The starting design is a three-helix minibinder of 64 residues, and it finds no well-defined position on its target, the flagellar protein FliJ from Sphingomonadales. All structures and binding effects here are computed, not measured.

Target sequence: MKTPYDAALRALDQEMDELKRVIRDAMERLTTIEAERKAIGKRIVEEQQLSTENHILFADAYLARARQQRASLDDAQRTAEQELSVLREKAAEQFASMRAIGNAADQYRQNVERERERAEQQLVDDVVAARFVRTMRHARDRKRQS

Starting design: MTSREIAEAKFKSFLSDREIRSLKKAFREIIASLEDFLRKHPGGPHADSARAVVAKLTRKLNAL

Backbone model:
Amino acid sequence: MKTPYDAALRALDQEMDELKRVIRDAMERLTTIEAERKAIGKRIVEEQQLSTENHILFADAYLARARQQRASLDDAQRTAEQELSVLREKAAEQFASMRAIGNAADQYRQNVERERERAEQQLVDDVVAARFVRTMRHARDRKRQS
Amino acid sequence: MTSREIAEAKFKSFLSDREIRSLKKAFREIIASLEDFLRKHPGGPHADSARAVVAKLTRKLNAL
Repeated sequence: MKTPYDAALRALDQEMDELKRVIRDAMERLTTIEAERKAIGKRIVEEQQLSTENHILFADAYLARARQQRASLDDAQRTAEQELSVLREKAAEQFASMRAIGNAADQYRQNVERERERAEQQLVDDVVAARFVRTMRHARDRKRQS
Repeated sequence: MTSREIAEAKFKSFLSDREIRSLKKAFREIIASLEDFLRKHPGGPHADSARAVVAKLTRKLNAL
């Protein structure tokens, strides 16, 4: 049975499908950033170890650049995490909205079914009442004849 | 900017112009249909729910 909410549910479902794609893409971006940050972190530790053990004079410039790259990746990771958090909040709100509108559609269908049942019962009652009136008229007519 | 406004802007930034136009068209058509329903049944048992849906869809349309 159709309700006035059916098109709204389809449109919100379409938006939800787009939102799921966007969230998936954001999660993939975050995973890439996390992997790159972990890799640079390992290189910094390894290079510090080598520099200390071998007295390498030029490691300071490399380590300065590597630490700057790690700081940049830390910022990128924080930004990507914030974006994903915001998108997930939107998804939760969308899901709640779709549930609420679905409940309204269910209530609308239930009300229509109840009104149909009442109309059917009233029709039956009218038929019974009409037969009762005919029966009572025939009984009264016989009584007057007698 | 509110958290909701940031989320809407970020979501929109990932959509193509065609996808945005498609969503706008869908929301406009549904809002018109629900407003017509409300004109026919302004004090009915579903009027408050329908008004809430119109408000929500209008907000979504304006964010696109």

What does Phe11→Tyr do in the binder's first helix, where no contacts can yet be assigned? The mutant comes out behind the start in the prediction. Its placement is also uncertain, so contacts cannot explain the cost of the added hydroxyl.

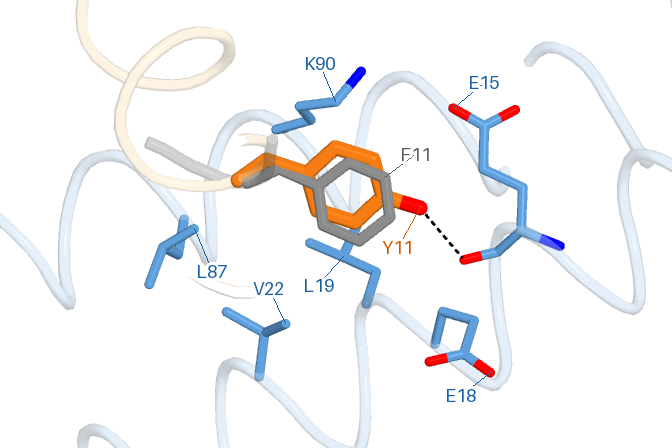
Phe11→Tyr, with the old side chain gray, the new one orange, and target residues including Glu15, Leu19 and Val22 blue. The close-ups each come from a single predicted structure, whose polar contacts are dashed; some don't hold up in repeat predictions, and the text doesn't count them.

How does Phe27→Ile, in the second helix, compare with the start? A weaker binder is expected. A branched side chain replaces the ring, but neither design offers a reliable interface to interpret.

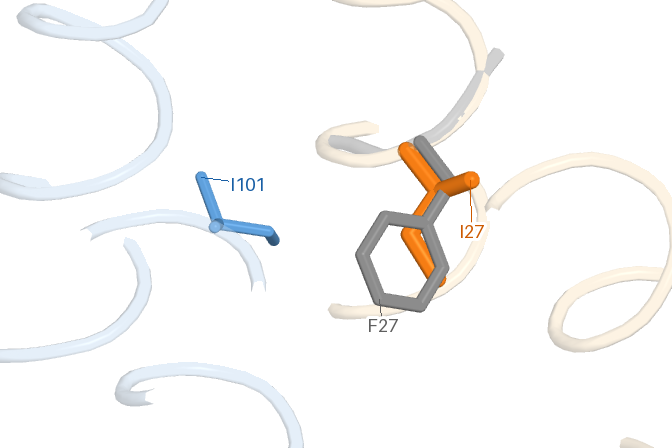
Phe27→Ile near target Ile101, with the old binder overlaid on the new pose.

What about Phe37→Ile, further along that helix? It falls behind in the prediction, with no settled position to suggest why. The starting sequence is kept.

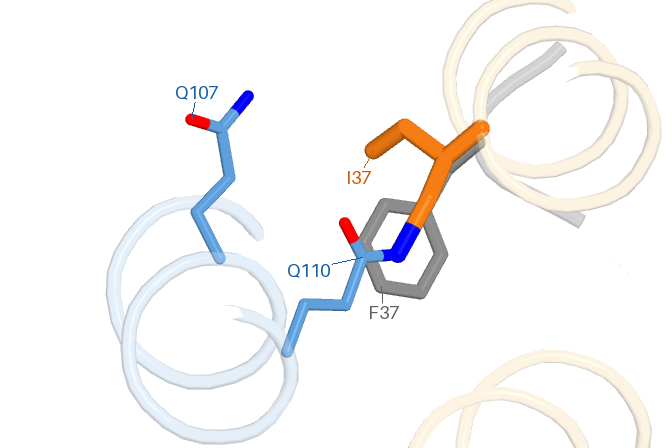
Phe37→Ile near target Gln107 and Gln110, with the old binder overlaid on the new pose.

What follows from Glu8→Asp, which shortens an acidic side chain in the first helix? This mutant comes out far ahead in the prediction and becomes the best design so far. The binder now has a defined position, with Asp8 forming a salt bridge to target Lys90. The charge is unchanged, so the shorter reach probably places it better.

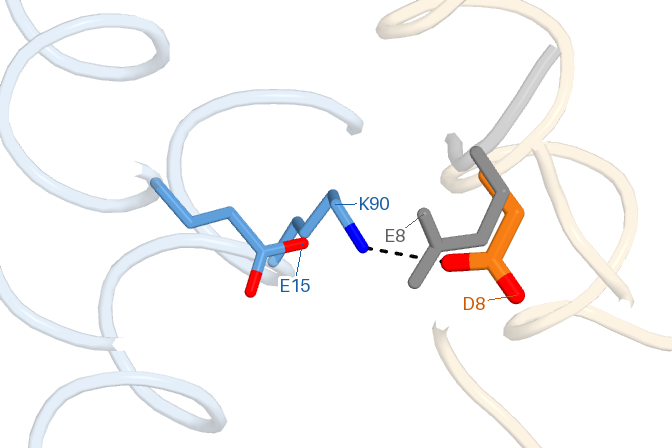
Glu8→Asp with target Glu15 and Lys90.

Binder Leu15, in a loop, grazes target Glu18, Arg21 and Val22; Leu23 rests against target Gln14 and Glu15; and Leu57, in the third helix, meets target Leu12. How does Leu15→Phe/Leu23→Asn/Leu57→Glu fare? It is expected to be a much weaker binder and loses its defined position. Making two packing leucines polar is a plausible cause, though no swap is isolated.

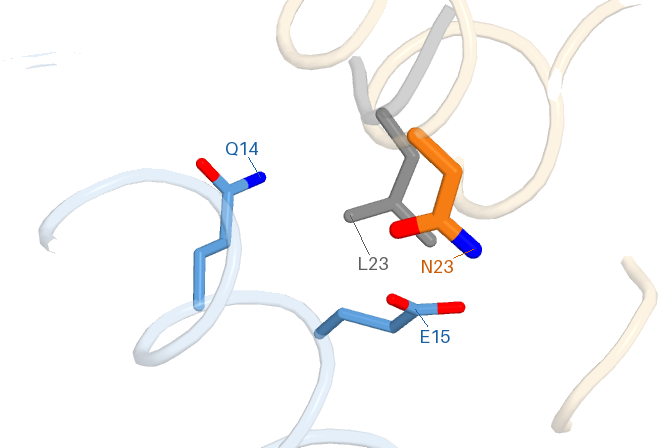
Leu23→Asn with target Gln14 and Glu15, overlaid on the earlier pose.

What happens with Phe14→Val/Leu15→Arg/His46→Leu, which alters that loop leucine along with Phe14, lying against target Val22 and Arg29, and His46, which touches target Tyr108 and hydrogen-bonds to Asn111? The prediction puts it far behind. Its placement becomes uncertain, perhaps because both ends of the interface are disturbed at once.

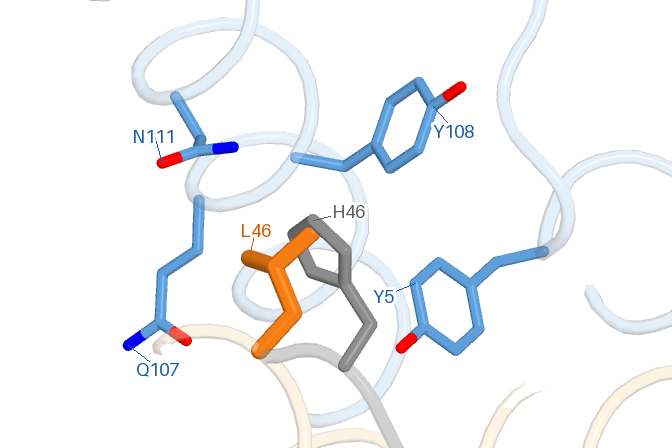
His46→Leu with target Tyr5, Gln107, Tyr108 and Asn111.

In the second helix, binder Glu19 forms a salt bridge with target Arg21 while lying against the like-charged Glu18. What does Glu19→Asp do? Much weaker binding is expected, and no clear pose remains. Aspartate may be too short to pair well with the arginine while still being repelled by the neighboring acid.

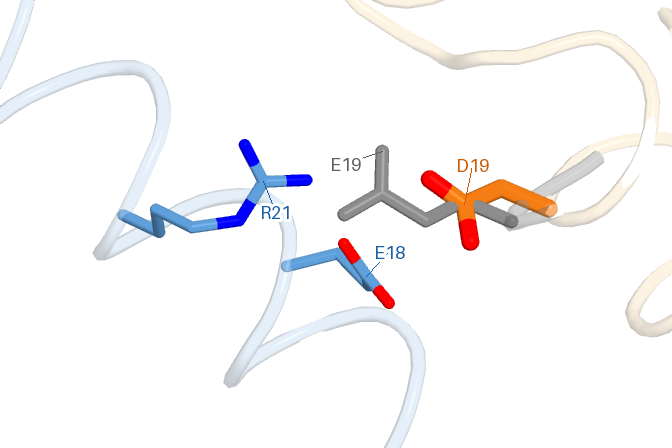
Glu19→Asp with target Glu18 and Arg21.

What if Phe14→Glu puts an acid where the binder's ring meets target Val22 and Arg29? The mutant moves far ahead in the prediction, and Glu14 joins Asp8 in the best design so far. It still touches Val22 and adds a salt bridge to Arg29, the likely source of the gain. Binder Leu15 also settles against target Glu18, although binder Lys10 now lies near the like-charged Arg29.

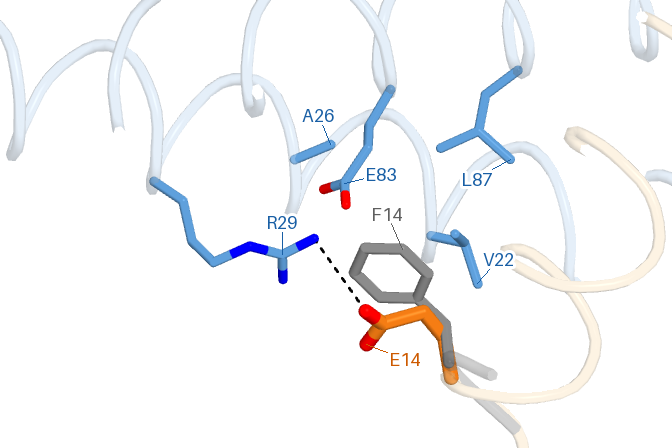
Phe14→Glu with target Val22, Ala26, Arg29, Glu83 and Leu87.

Binder Ala7 touches target Val86 and Lys90, Phe27 covers target Ala11 and Glu15, and Ala50 makes a backbone hydrogen bond to target Tyr5. Where does Ala7→Leu/Phe27→His/Ala50→Met land? It comes out behind in the prediction. Leu7 adds target Glu89, His27 hydrogen-bonds to Glu15, and Met50 meets target Pro4 and Tyr5. These gains may be outweighed by the lost Phe27 packing and by binder Asp8 and Glu14 approaching target Glu93 and Glu83, respectively.

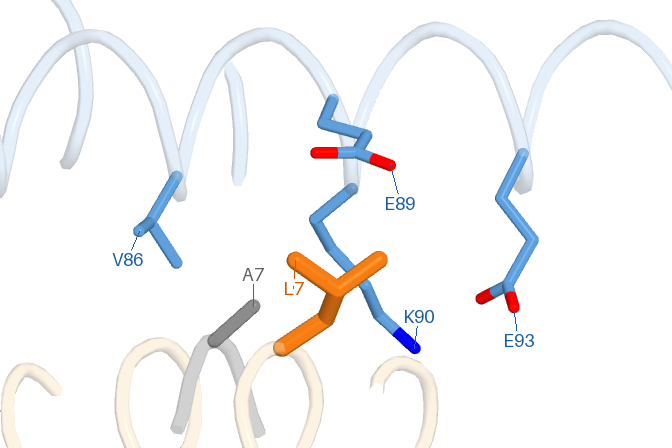
Ala7→Leu with target Val86, Glu89, Lys90 and Glu93.

What does Ala26→Arg bring to a second-helix position that only brushes target Ala11 and Gln14? Predicted binding is about the same, and the swap is not kept. Arg26 lies against Ala11 and hydrogen-bonds to Gln14, but repulsion from target Arg10 may cancel the benefit.

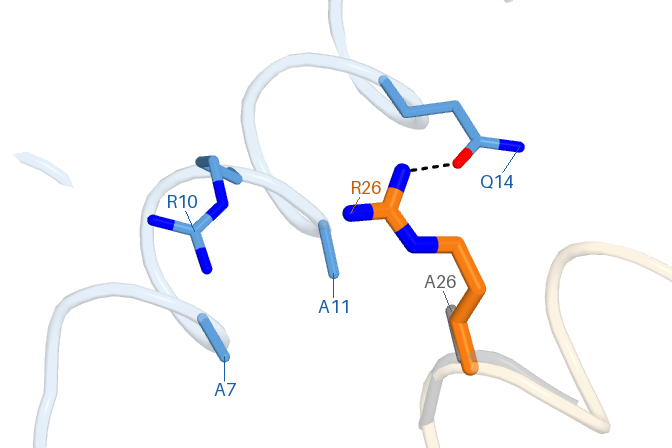
Ala26→Arg with target Ala7, Arg10, Ala11 and Gln14.

Binder Phe11 nestles among target Glu15, Glu18, Leu19, Val22 and Lys90, Ile30 contacts target Ala7 and Ala8, and loop residue Pro45 skims target Asn111. What comes of Phe11→Arg/Ile30→Asn/Pro45→Leu? A much weaker binder is expected, with no reliable placement. Putting a charge into the ring's partly hydrophobic site could be costly, though the other swaps may contribute.

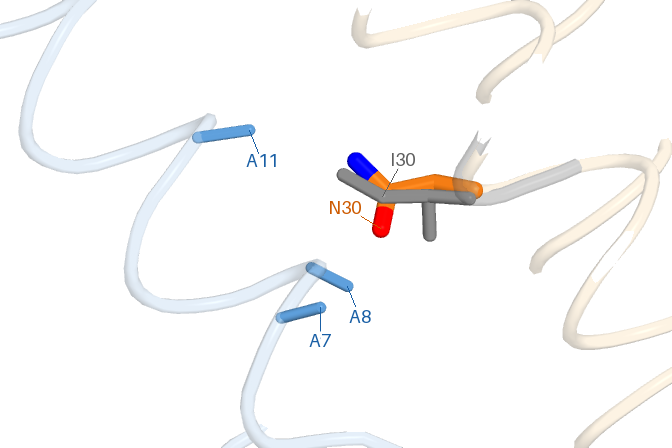
Ile30→Asn with target Ala7, Ala8 and Ala11, overlaid on the earlier pose.

On the binder's second helix, Ser22 hydrogen-bonds to target Gln14, while Leu23 and Phe27 together cover target Ala11, Gln14 and Glu15. How does Ser22→Gln/Leu23→Ile/Phe27→Asn compare? It drops far behind in the prediction. The pose is no longer defined, possibly because this face of the helix loses its close fit.

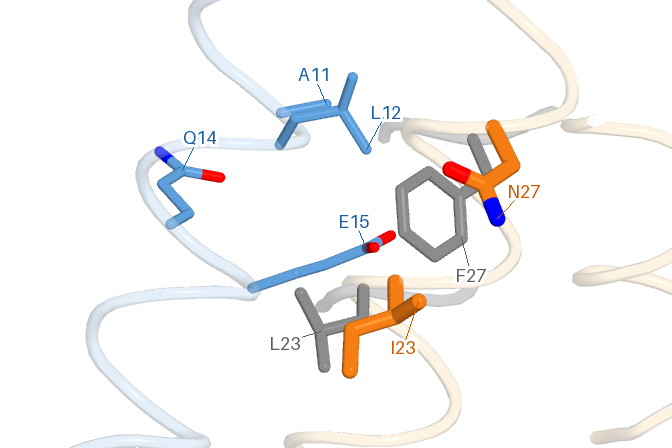
Leu23→Ile/Phe27→Asn with target Ala11, Leu12, Gln14 and Glu15.

Binder His46, in the third helix, touches target Tyr108, hydrogen-bonds to Asn111 and now has a backbone hydrogen bond to Tyr5. What is the effect of His46→Lys alone? The mutant is expected to bind much more weakly and cannot be placed with confidence. A flexible, positively charged chain seems a poor match for this patch.

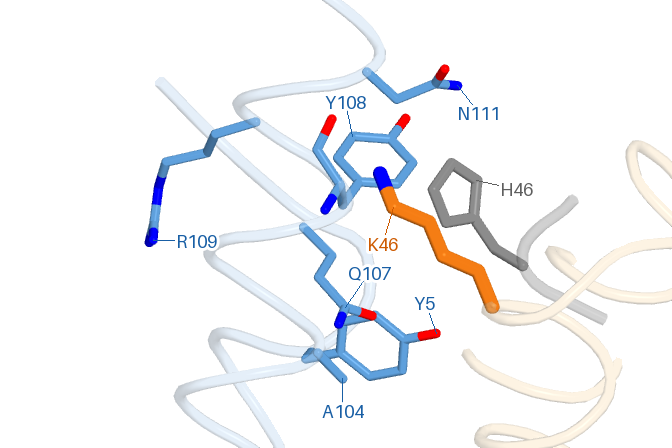
His46→Lys with target residues including Tyr108, Arg109 and Asn111, overlaid on the earlier pose.

Binder Lys10 pairs with target Glu83 and touches Leu87. What results from Lys10→His/Glu19→His/His46→Ser, which also changes the partners of target Arg21 and Asn111? The prediction leaves it far behind, without a settled pose. Giving up salt bridges together with the ring against target Tyr108 is a likely reason, but the effects cannot be separated.

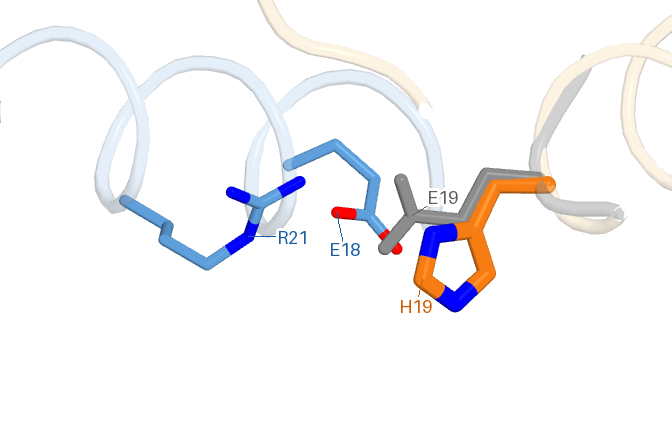
Glu19→His with target Glu18 and Arg21, overlaid on the earlier pose.

What about Phe11→Ile/Glu19→Arg/Phe27→Asn, which replaces the rings beside target Glu15 and the acid paired with target Arg21? Expected binding is much weaker, and the placement is unclear. Arg19 would face a like charge and the smaller side chains would offer less packing surface, either of which could matter.

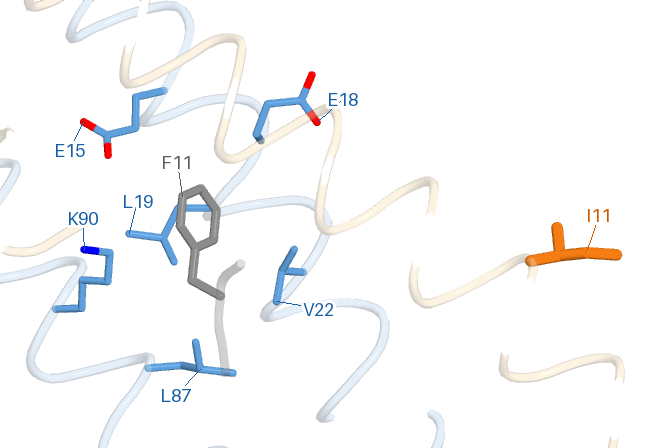
Phe11→Ile with target residues including Leu19, Val22 and Leu87, overlaid on the earlier pose.

How does His46→Asp fare at the site facing target Tyr5, Tyr108 and Asn111? It comes out about level in the prediction, and histidine stays. Asp46 loses the backbone bond to Tyr5 but keeps the Tyr108 contact and the Asn111 hydrogen bond, while binder Pro45 closes on Asn111. Those contacts apparently do not require a ring.

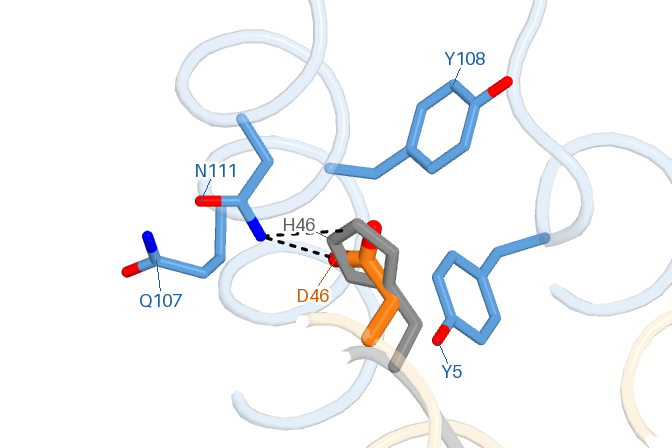
His46→Asp with target Tyr5, Gln107, Tyr108 and Asn111.

Binder Lys10 and Glu14 form salt bridges with target Glu83 and Arg29, respectively, and Ile30 sits against target Ala7 and Ala8. What does Lys10→Val/Glu14→Phe/Ile30→Gly do? It is expected to be a stronger binder and becomes the best design so far. Val10 lies against target Glu83, Val86 and Leu87, the restored Phe14 covers target Val22, Asp25 and Ala26, and Gly30 hardly reaches the two alanines. Binder Ala26 and Leu57 gain packing with target Ala11 and Ala8, and binder Ser49 hydrogen-bonds to target Tyr5 in place of Ala50. Nonpolar packing, relief of the repulsion between Lys10 and Arg29, and a closer fit around glycine may all help, but no single swap can be credited.

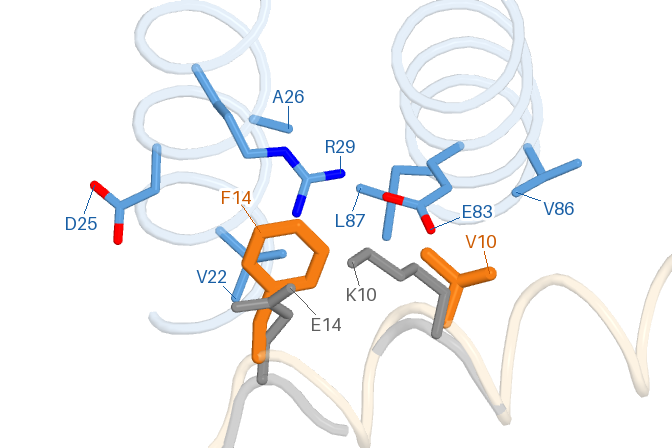
Lys10→Val/Glu14→Phe with target residues including Val22, Arg29, Glu83 and Leu87.

In this design, binder Ala26 contacts target Ala11, Ser33 grazes target Pro4 and Ala7, and Leu57 meets target Ala8 and Leu12. Where does Ala26→Ser/Ser33→Tyr/Leu57→Phe stand? The prediction is essentially unchanged, and the swaps are not carried forward. Ser26 adds a hydrogen bond to target Gln14, Tyr33 leans on Ala7, and Phe57 also reaches Ala11. Binder Lys60 loses its contact with Leu12, which may offset these additions.

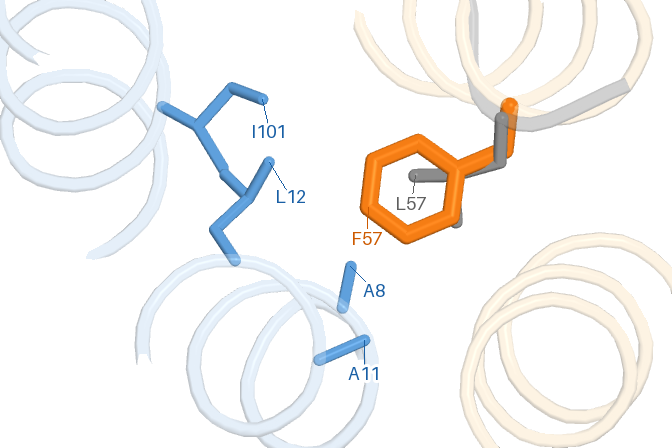
Leu57→Phe with target Ala8, Ala11, Leu12 and Ile101.

What happens when His46→Trp enlarges the ring beside target Tyr108 and Asn111? The mutant is expected to bind about equally well, so histidine remains. Trp46 spreads onto target Tyr5 and Gln107 but loses the hydrogen bond to Asn111, plausibly an even trade.

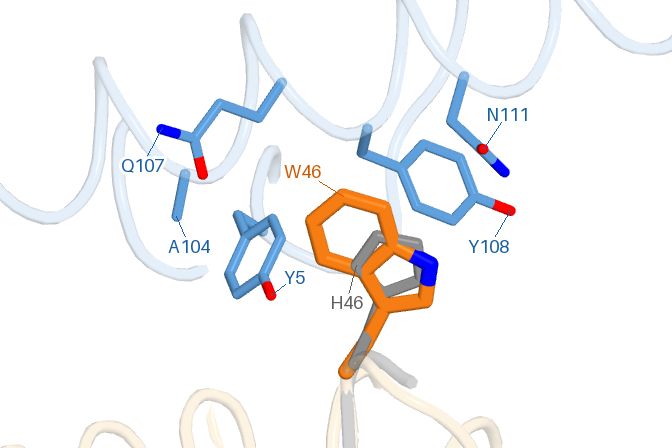
His46→Trp with target Tyr5, Ala104, Gln107, Tyr108 and Asn111.

The best design overall differs from the start by Glu8→Asp/Lys10→Val/Ile30→Gly and comes out far ahead of it in the prediction, with a well-defined interface.

Final design: MTSREIADAVFKSFLSDREIRSLKKAFREGIASLEDFLRKHPGGPHADSARAVVAKLTRKLNAL

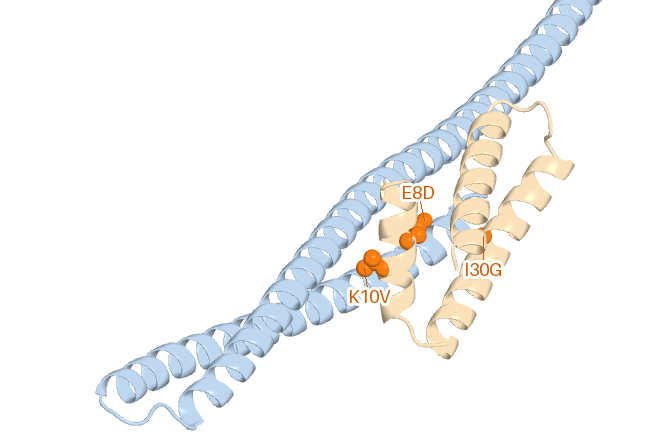
The final complex, with the target pale blue, the binder pale orange and side chains that differ from the start as orange spheres.

Against this target, the predictions favor a mostly nonpolar binding face with precisely placed acids. Side-chain length matters: the binder does best with aspartate at position 8 for target Lys90 and glutamate at 19 for target Arg21. Binder Phe11, Leu23, Phe27 and Leu57 supply packing along the target helix from Ala8 to Val22, although the leucines are changed only alongside other residues. Position 14 favors glutamate when the binder carries Lys10, while phenylalanine serves well together with Val10 and Gly30. At the other end, binder Phe37 meets target Pro4 and Tyr108, and position 46 accepts histidine, aspartate or tryptophan, each touching target Tyr108 and Asn111.

The predictions disfavor lysine at binder position 46, the tested replacements for Phe11, Phe27 and Phe37, and combinations that make the central packing residues polar. Extra contacts around positions 26, 33 and 57 bring no expected gain when they come with a nearby like charge or the loss of an existing contact.